A nanobody against Immunity protein 30

The surface that the nanobody covered on Immunity protein 30, from Pseudomonadota, was built mostly from helices, with loop residues alongside, and it mixed aromatic and aliphatic side chains with charged ones. All binding outcomes described here were predictions drawn from modeled complexes of the two proteins, and neither they nor the structures were measured.

The target sequence, possibly one domain of the protein, was: MNRIDLINQLAAISQSDDIIELTAALIDSLSSSSPGVEMLDPILRFMESHPDWDFGLPGPLVHFVEKFYRRGYEEELLKSVQRRPTAHTAWMLNRIINGEKDAITKAKLIGVMQNASQNPSIDSATLERINHFLSLHQQ

The starting nanobody was: QVQLQESGGGLVQAGGSLRLSCAASGSTFSIDISGWYRQAPGKQRELVAVINPLGTDYADSVKGRFTISRDNAKNTVYLQMDSLRPEDTAVYYCNARGDDPDFPQYWGQGTQVTVSS

Residues were numbered sequentially along each chain, without an antibody numbering scheme. At the outset, the binder's CDR1 lay against target Pro58, Trp91 and Arg95. CDR2 reached Leu57, Ala87, His88, Trp91, Arg129 and Phe133, while CDR3 ran along Arg95, Ile96, Asn98 and Gly99 and met Glu66 and Tyr69. Each round altered the parent sequence, meaning the best design up to that point, and was judged against it.

The first round changed binder Asp102 to Glu, and the predicted hold on the target was weaker. Asp102, in CDR3, had rested against target Tyr69. Glutamate kept the charge and added one methylene, but the variant could not be placed reliably on the target, so no contact could explain the decline. The substitution was set aside.

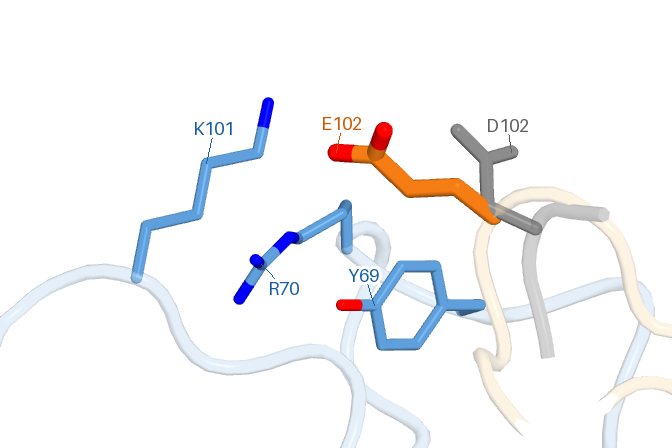
Binder Asp102 to Glu is shown near target Tyr69, Arg70 and Lys101, with the old side chain gray, the new one orange and target residues blue. The close-ups each come from a single predicted structure, whose polar contacts are dashed; the description keeps to bonds found in a majority of the models.

Predicted binding by the Leu54 to Glu variant trailed that of the parent sequence by a wide margin. This CDR2 leucine had nestled among target Ala87, His88, Trp91 and Arg129, with a backbone hydrogen bond to the arginine. The variant had no dependable pose. Burying a carboxylate in place of a hydrocarbon was probably too costly, even with an arginine nearby, and leucine stayed.

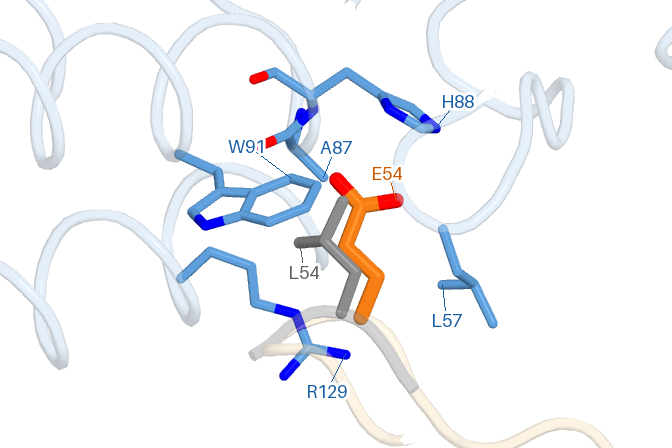
Binder Leu54 to Glu is shown overlaid on the earlier design's pose, among target Leu57, Ala87, His88, Trp91 and Arg129.

Carrying Asp57 to Arg together with Asp102 to Glu, the binder was predicted to bind better than the parent sequence. Binder Asp57, in CDR2, had only grazed target Leu57, whereas the longer, positive arginine lay against Ile20 and formed a salt bridge with target Asp54. Glu102 met Tyr69 just as aspartate had. Since Glu102 alone had fared worse, the arginine was the likely source of the gain. Both substitutions entered the parent sequence.

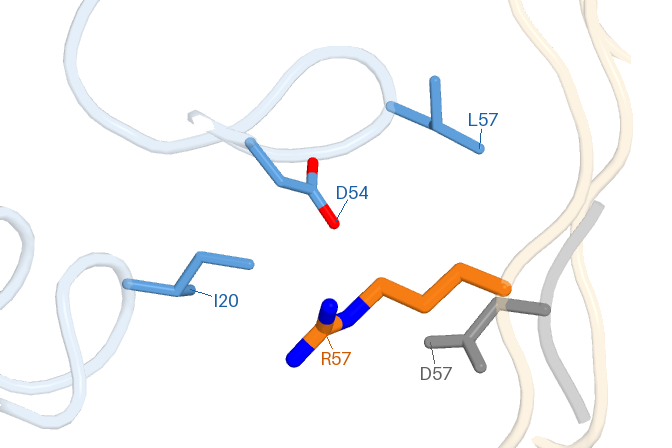
Binder Asp57 to Arg is shown with target Ile20, Asp54 and Leu57.

With Gly55 to Ser in CDR2, the modeled interface was likely about as good as that of the parent sequence. Serine, like glycine, merely brushed target Leu57. Elsewhere, binder Arg97 came close to the like charge of target Arg95, and binder Asp100 lost its backbone hydrogen bond to that residue, without evident net cost. Glycine was retained.

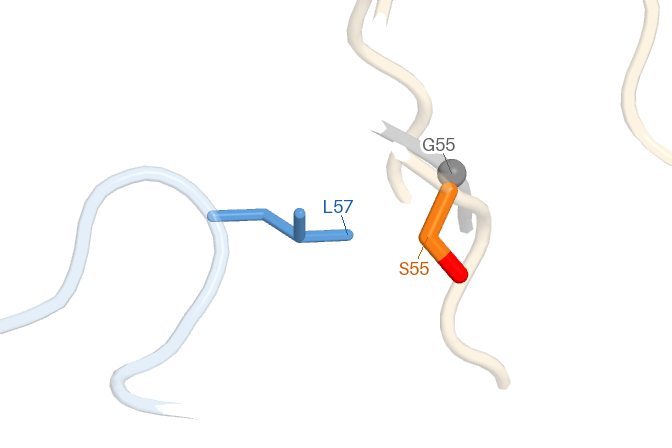
Binder Gly55 to Ser is shown beside target Leu57.

When the binder took on Thr56 to Gln, its predicted engagement with the target was preserved. Both side chains at this CDR2 position made only glancing contact with target Leu57, so the longer amide apparently found no partner. The parent sequence kept threonine.

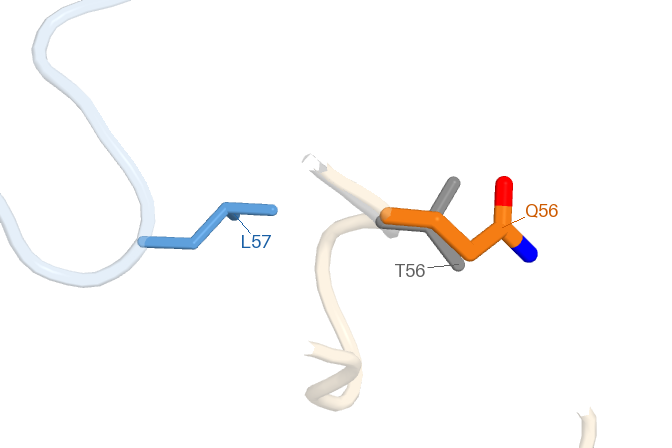
Binder Thr56 to Gln is shown beside target Leu57.

The Asp100 to Thr variant was assessed next, and its computed binding was stronger than that of the parent sequence. In CDR3, Asp100 had hydrogen-bonded through the backbone to target Arg95 and touched Gly99. Threonine kept both interactions and also pressed against Asn98. A neutral, branched side chain may have fitted this stretch of helix more easily than a strongly hydrated carboxylate. Thr100 was carried forward.

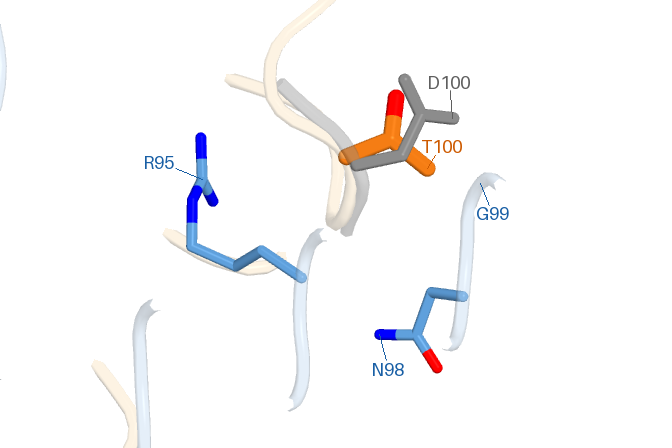
Binder Asp100 to Thr is shown with target Arg95, Asn98 and Gly99.

In the variant combining Asp32 to Thr with Asp99 to Asn, the predicted hold on the target was much weaker. Asp32, in CDR1, had lain against target Trp91, hydrogen-bonded to it and formed a salt bridge with Arg95, while threonine made no lasting contact. In CDR3, Asn99 kept the backbone hydrogen bond to target Asn98 but no longer packed against it. Binder Ile33 also drew away from Pro58 and Trp91, and binder Asn52 from Trp91. The lost contacts pointed toward position 32, although the pair could not be separated. Neither was kept.

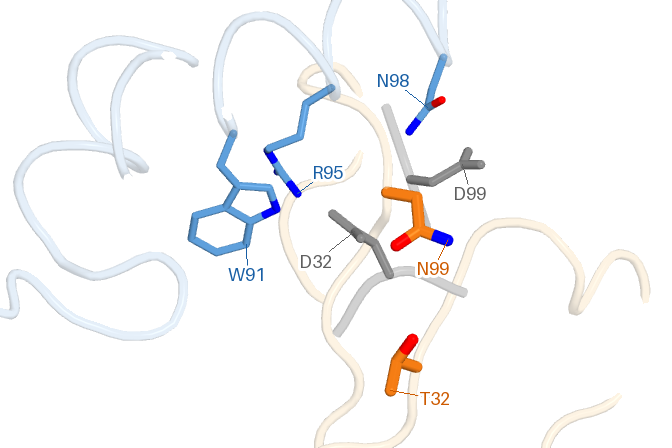
Binder Asp32 to Thr and Asp99 to Asn are shown with target Trp91, Arg95 and Asn98.

Modeled binding by the Pro104 to Glu variant surpassed that of the parent sequence. Neither residue at this CDR3 position touched the target consistently, but the neighboring binder Phe103 now settled against target His63. The effect therefore seemed indirect: removing proline's backbone constraint may have let the loop present its aromatic ring. Glu104 joined the parent sequence.

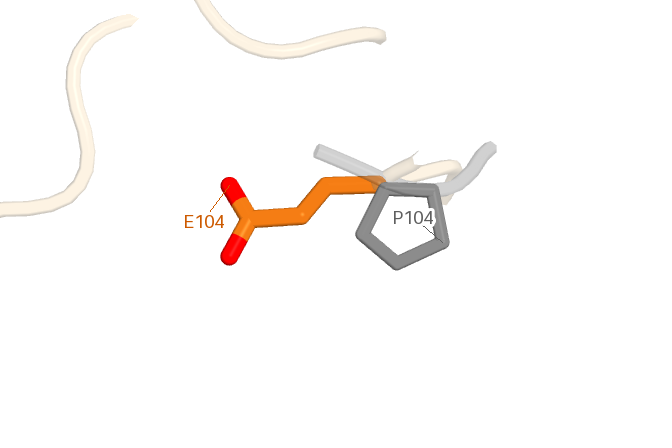
Binder Pro104 to Glu is shown with no target residue close enough to be drawn.

Bearing Leu54 to Thr, the binder was predicted to bind worse than the parent sequence. Of leucine's four partners on the target, threonine kept Trp91 and lost Ala87, His88 and Arg129. Together with the glutamate result, this suggested that the site needed both the reach and the nonpolar character of leucine, which remained in place.

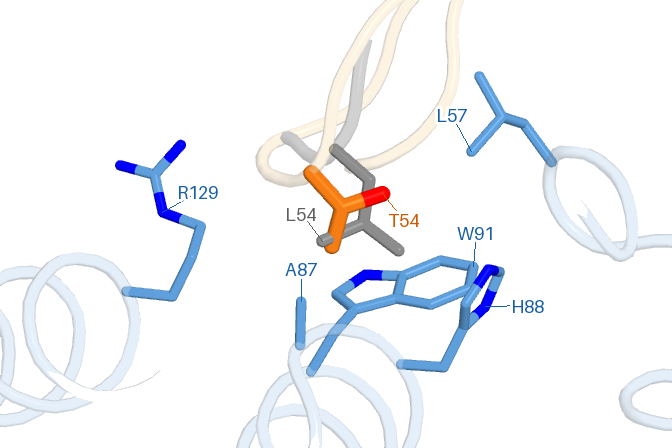
Binder Leu54 to Thr is shown among target Leu57, Ala87, His88, Trp91 and Arg129.

For Thr100 to Val, the computed interface likely equaled that of the parent sequence. Valine, nearly the same shape as threonine, reproduced the backbone hydrogen bond to target Arg95 and the contacts with Asn98 and Gly99. The hydroxyl thus appeared dispensable, and the earlier gain over aspartate more plausibly came from branching or the removal of charge. Threonine stayed.

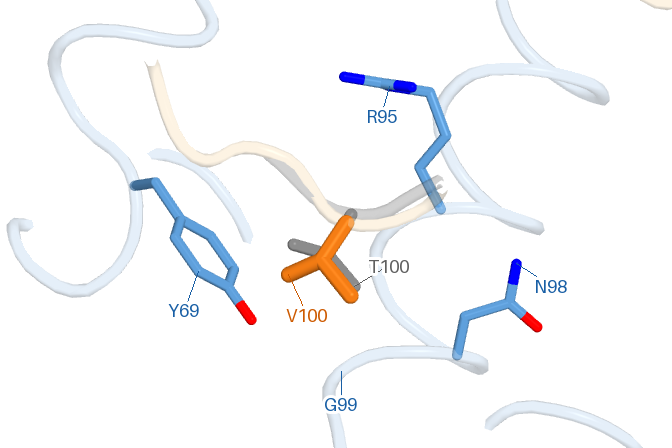
Binder Thr100 to Val is shown with target Tyr69, Arg95, Asn98 and Gly99.

With Arg97 to Lys at the base of CDR3, the binder's engagement with the target was expected to be maintained. Arginine had only skimmed target Pro58, and lysine made no persistent contact. The exchange conserved the charge and gave up little, and it was not adopted.

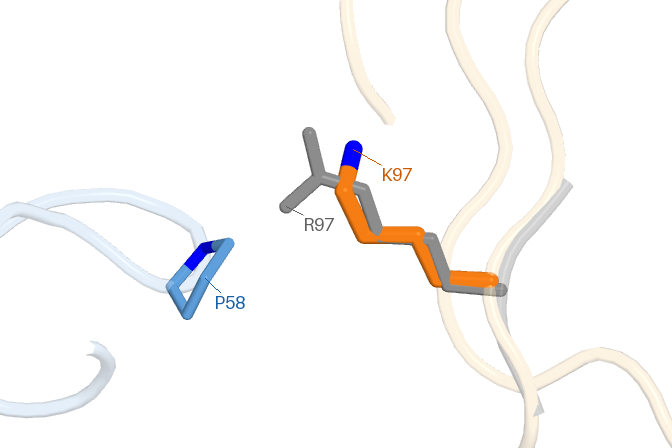
Binder Arg97 to Lys is shown near target Pro58.

The next variant paired Pro53 to Gly with Phe103 to Thr, and its predicted binding was weaker than that of the parent sequence. In CDR2, the ring of Pro53 had lain against target Trp91 and Phe133, and glycine kept only the backbone hydrogen bond to Arg129. Thr103 lost the contact with target His63, and binder Leu54 traded Arg129 for target Leu57. Each substitution removed a ring from the interface, so either could have contributed. Both were discarded.

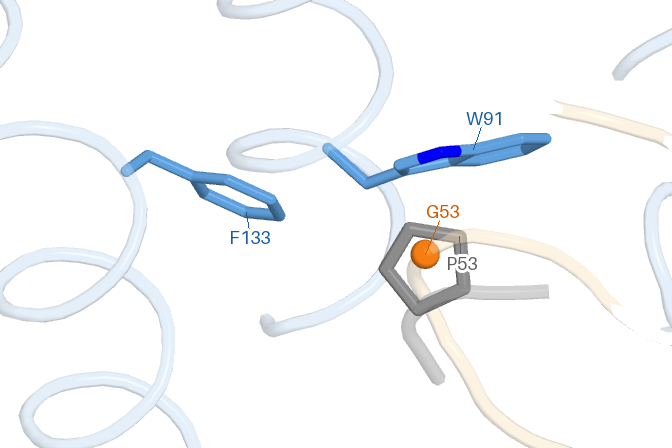
Binder Pro53 to Gly is shown with target Trp91 and Phe133.

When Pro53 to Gly was combined with Gly98 to Thr, the modeled hold on the target was far weaker. Gly53 again lost Trp91 and Phe133, while Thr98, in CDR3, gave up glycine's backbone hydrogen bond to target Arg95. Binder Asp99 now packed against and hydrogen-bonded to Trp91, and binder Leu54 touched target Leu57. However, binder Asp32 and Ile33 lost their packing against Trp91, and the salt bridge from Asp32 to Arg95 broke. A side chain at position 98 may have forced this rearrangement, though the round did not isolate it. The parent sequence stood.

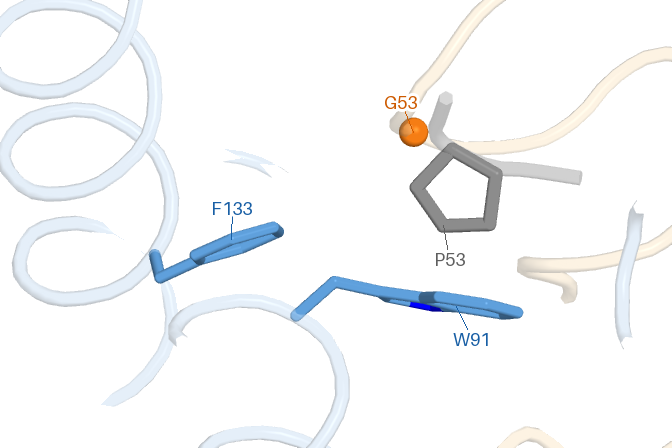
Binder Pro53 to Gly is shown beside target Trp91 and Phe133.

Predicted binding by the Gly98 to Glu variant fell far behind that of the parent sequence. Despite its complementary charge, glutamate scarcely reached target Arg95, and the backbone hydrogen bond was gone. Binder Asp99 again moved onto Trp91 and binder Arg57 touched target Leu57, while binder Asp32 lost its interactions with both Trp91 and Arg95. That a single substitution caused so similar a disturbance suggested that the loop needed glycine's small size or backbone freedom here. Gly98 was kept.

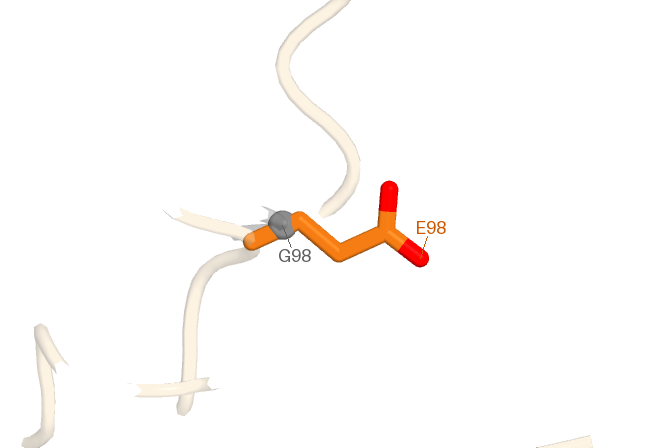
Binder Gly98 to Glu is shown with no target residue near enough to be drawn.

Carrying Gly55 to Arg, the binder was predicted to bind much like the parent sequence. Where glycine had hardly met target Leu57, arginine lay against it and target Asp54, forming a salt bridge with the latter. Binder Arg57 meanwhile lost contact with Ile20. A second arginine directed at the same carboxylate may have been redundant, and it was not retained.

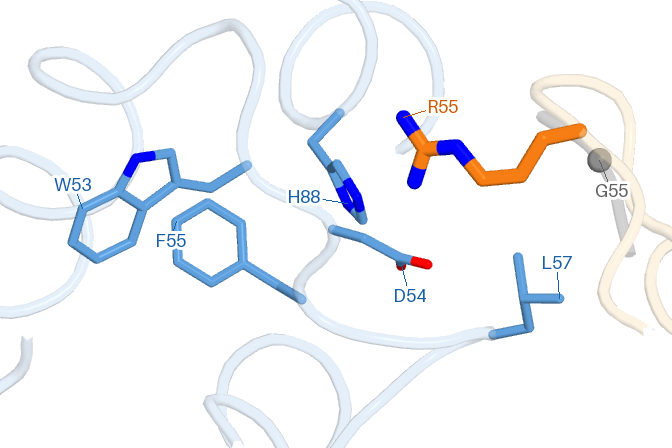
Binder Gly55 to Arg is shown with target Trp53, Asp54, Phe55, Leu57 and His88.

With Gly55 to Ser and Arg57 to Phe together, the modeled interface was likely worse than that of the parent sequence. Ser55 again only brushed target Leu57. Phe57 rested against that leucine but gave up Ile20 and the salt bridge with target Asp54. Since serine alone had been neutral in an earlier parent sequence, the loss of arginine was the probable cause. The pair was rejected.

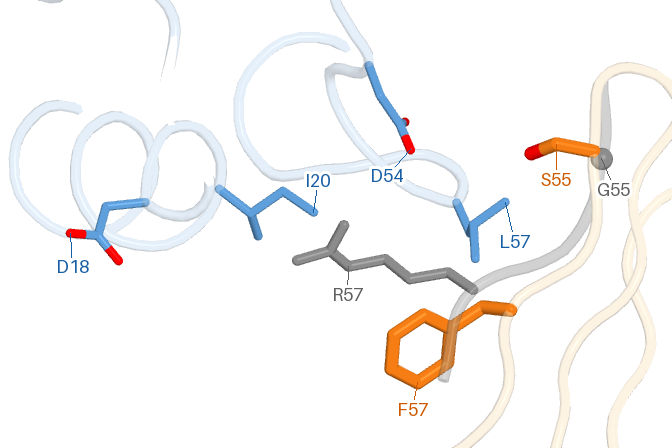
Binder Arg57 to Phe and Gly55 to Ser are shown with target Asp18, Ile20, Asp54 and Leu57.

When the binder took on Ile33 to Val in CDR1, its expected engagement was preserved. Shorter by one carbon, valine kept target Trp91 but no longer reached Pro58, and binder Arg57 shifted from Ile20 to target Leu57. The contacts given up appeared to be of modest value. Isoleucine remained.

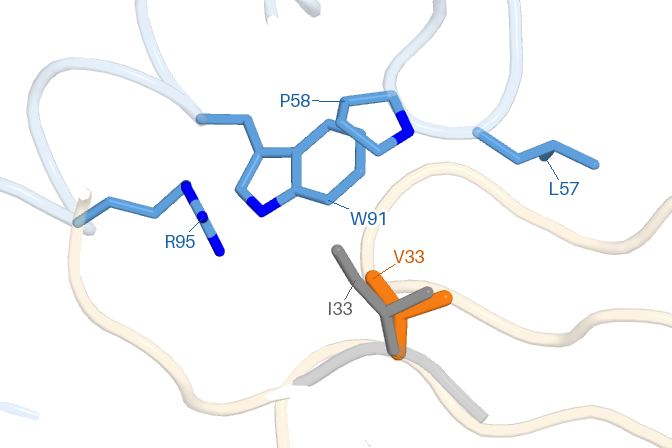
Binder Ile33 to Val is shown with target Leu57, Pro58, Trp91 and Arg95.

For the Val50 to Phe variant, computed binding was on par with that of the parent sequence. Both CDR2 side chains lay against target Leu57. Binder Asn52 lost contact with that leucine, while binder Arg57 gained it and left Ile20. The larger ring seemed only to redistribute the packing, and valine was kept.

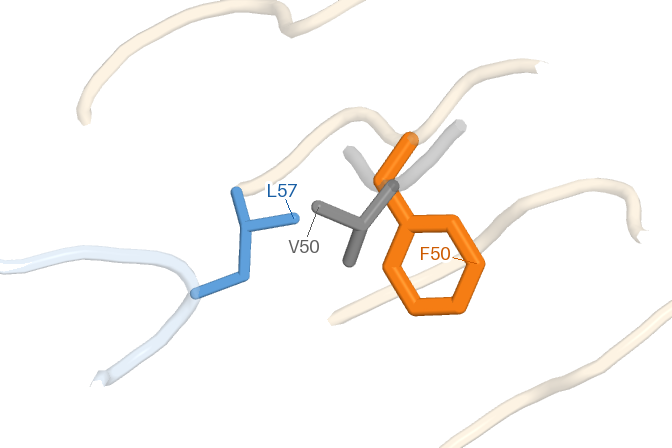
Binder Val50 to Phe is shown beside target Leu57.

The best design overall carried Asp57 to Arg, Asp100 to Thr, Asp102 to Glu and Pro104 to Glu. It was predicted to bind far better than the starting nanobody, with moderate confidence in the modeled interface.

Its sequence was: QVQLQESGGGLVQAGGSLRLSCAASGSTFSIDISGWYRQAPGKQRELVAVINPLGTRYADSVKGRFTISRDNAKNTVYLQMDSLRPEDTAVYYCNARGDTPEFEQYWGQGTQVTVSS

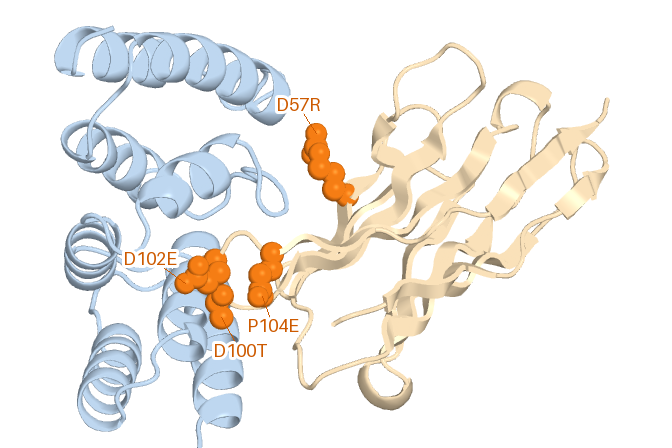
The final complex is shown with the target pale blue, the binder pale orange and the side chains that differ from the start as orange spheres.

The predictions favored a binder organized around target Trp91 and Arg95. Binder Asp32 engaged both, and every variant that broke its salt bridge fared much worse. Glycine was favored at binder position 98, where its backbone bonded to Arg95. Leucine at 54 filled the site formed by target Ala87, His88, Trp91 and Arg129, and Pro53 added packing against Trp91 and Phe133, although its contribution was never isolated.

Around this center, the models favored arginine at binder position 57, facing target Asp54, and a small, neutral, branched residue at 100, against target Asn98 and Gly99. Glutamate in place of proline at 104 was also favored, apparently by letting binder Phe103 reach target His63. Binder positions 33, 50, 55, 56 and 97 tolerated the single substitutions tried without gaining from them, and Glu102 showed no benefit of its own. The predictions argued against a polar or acidic residue at 54, a side chain at 98 and the removal of the charges at 32 and 57.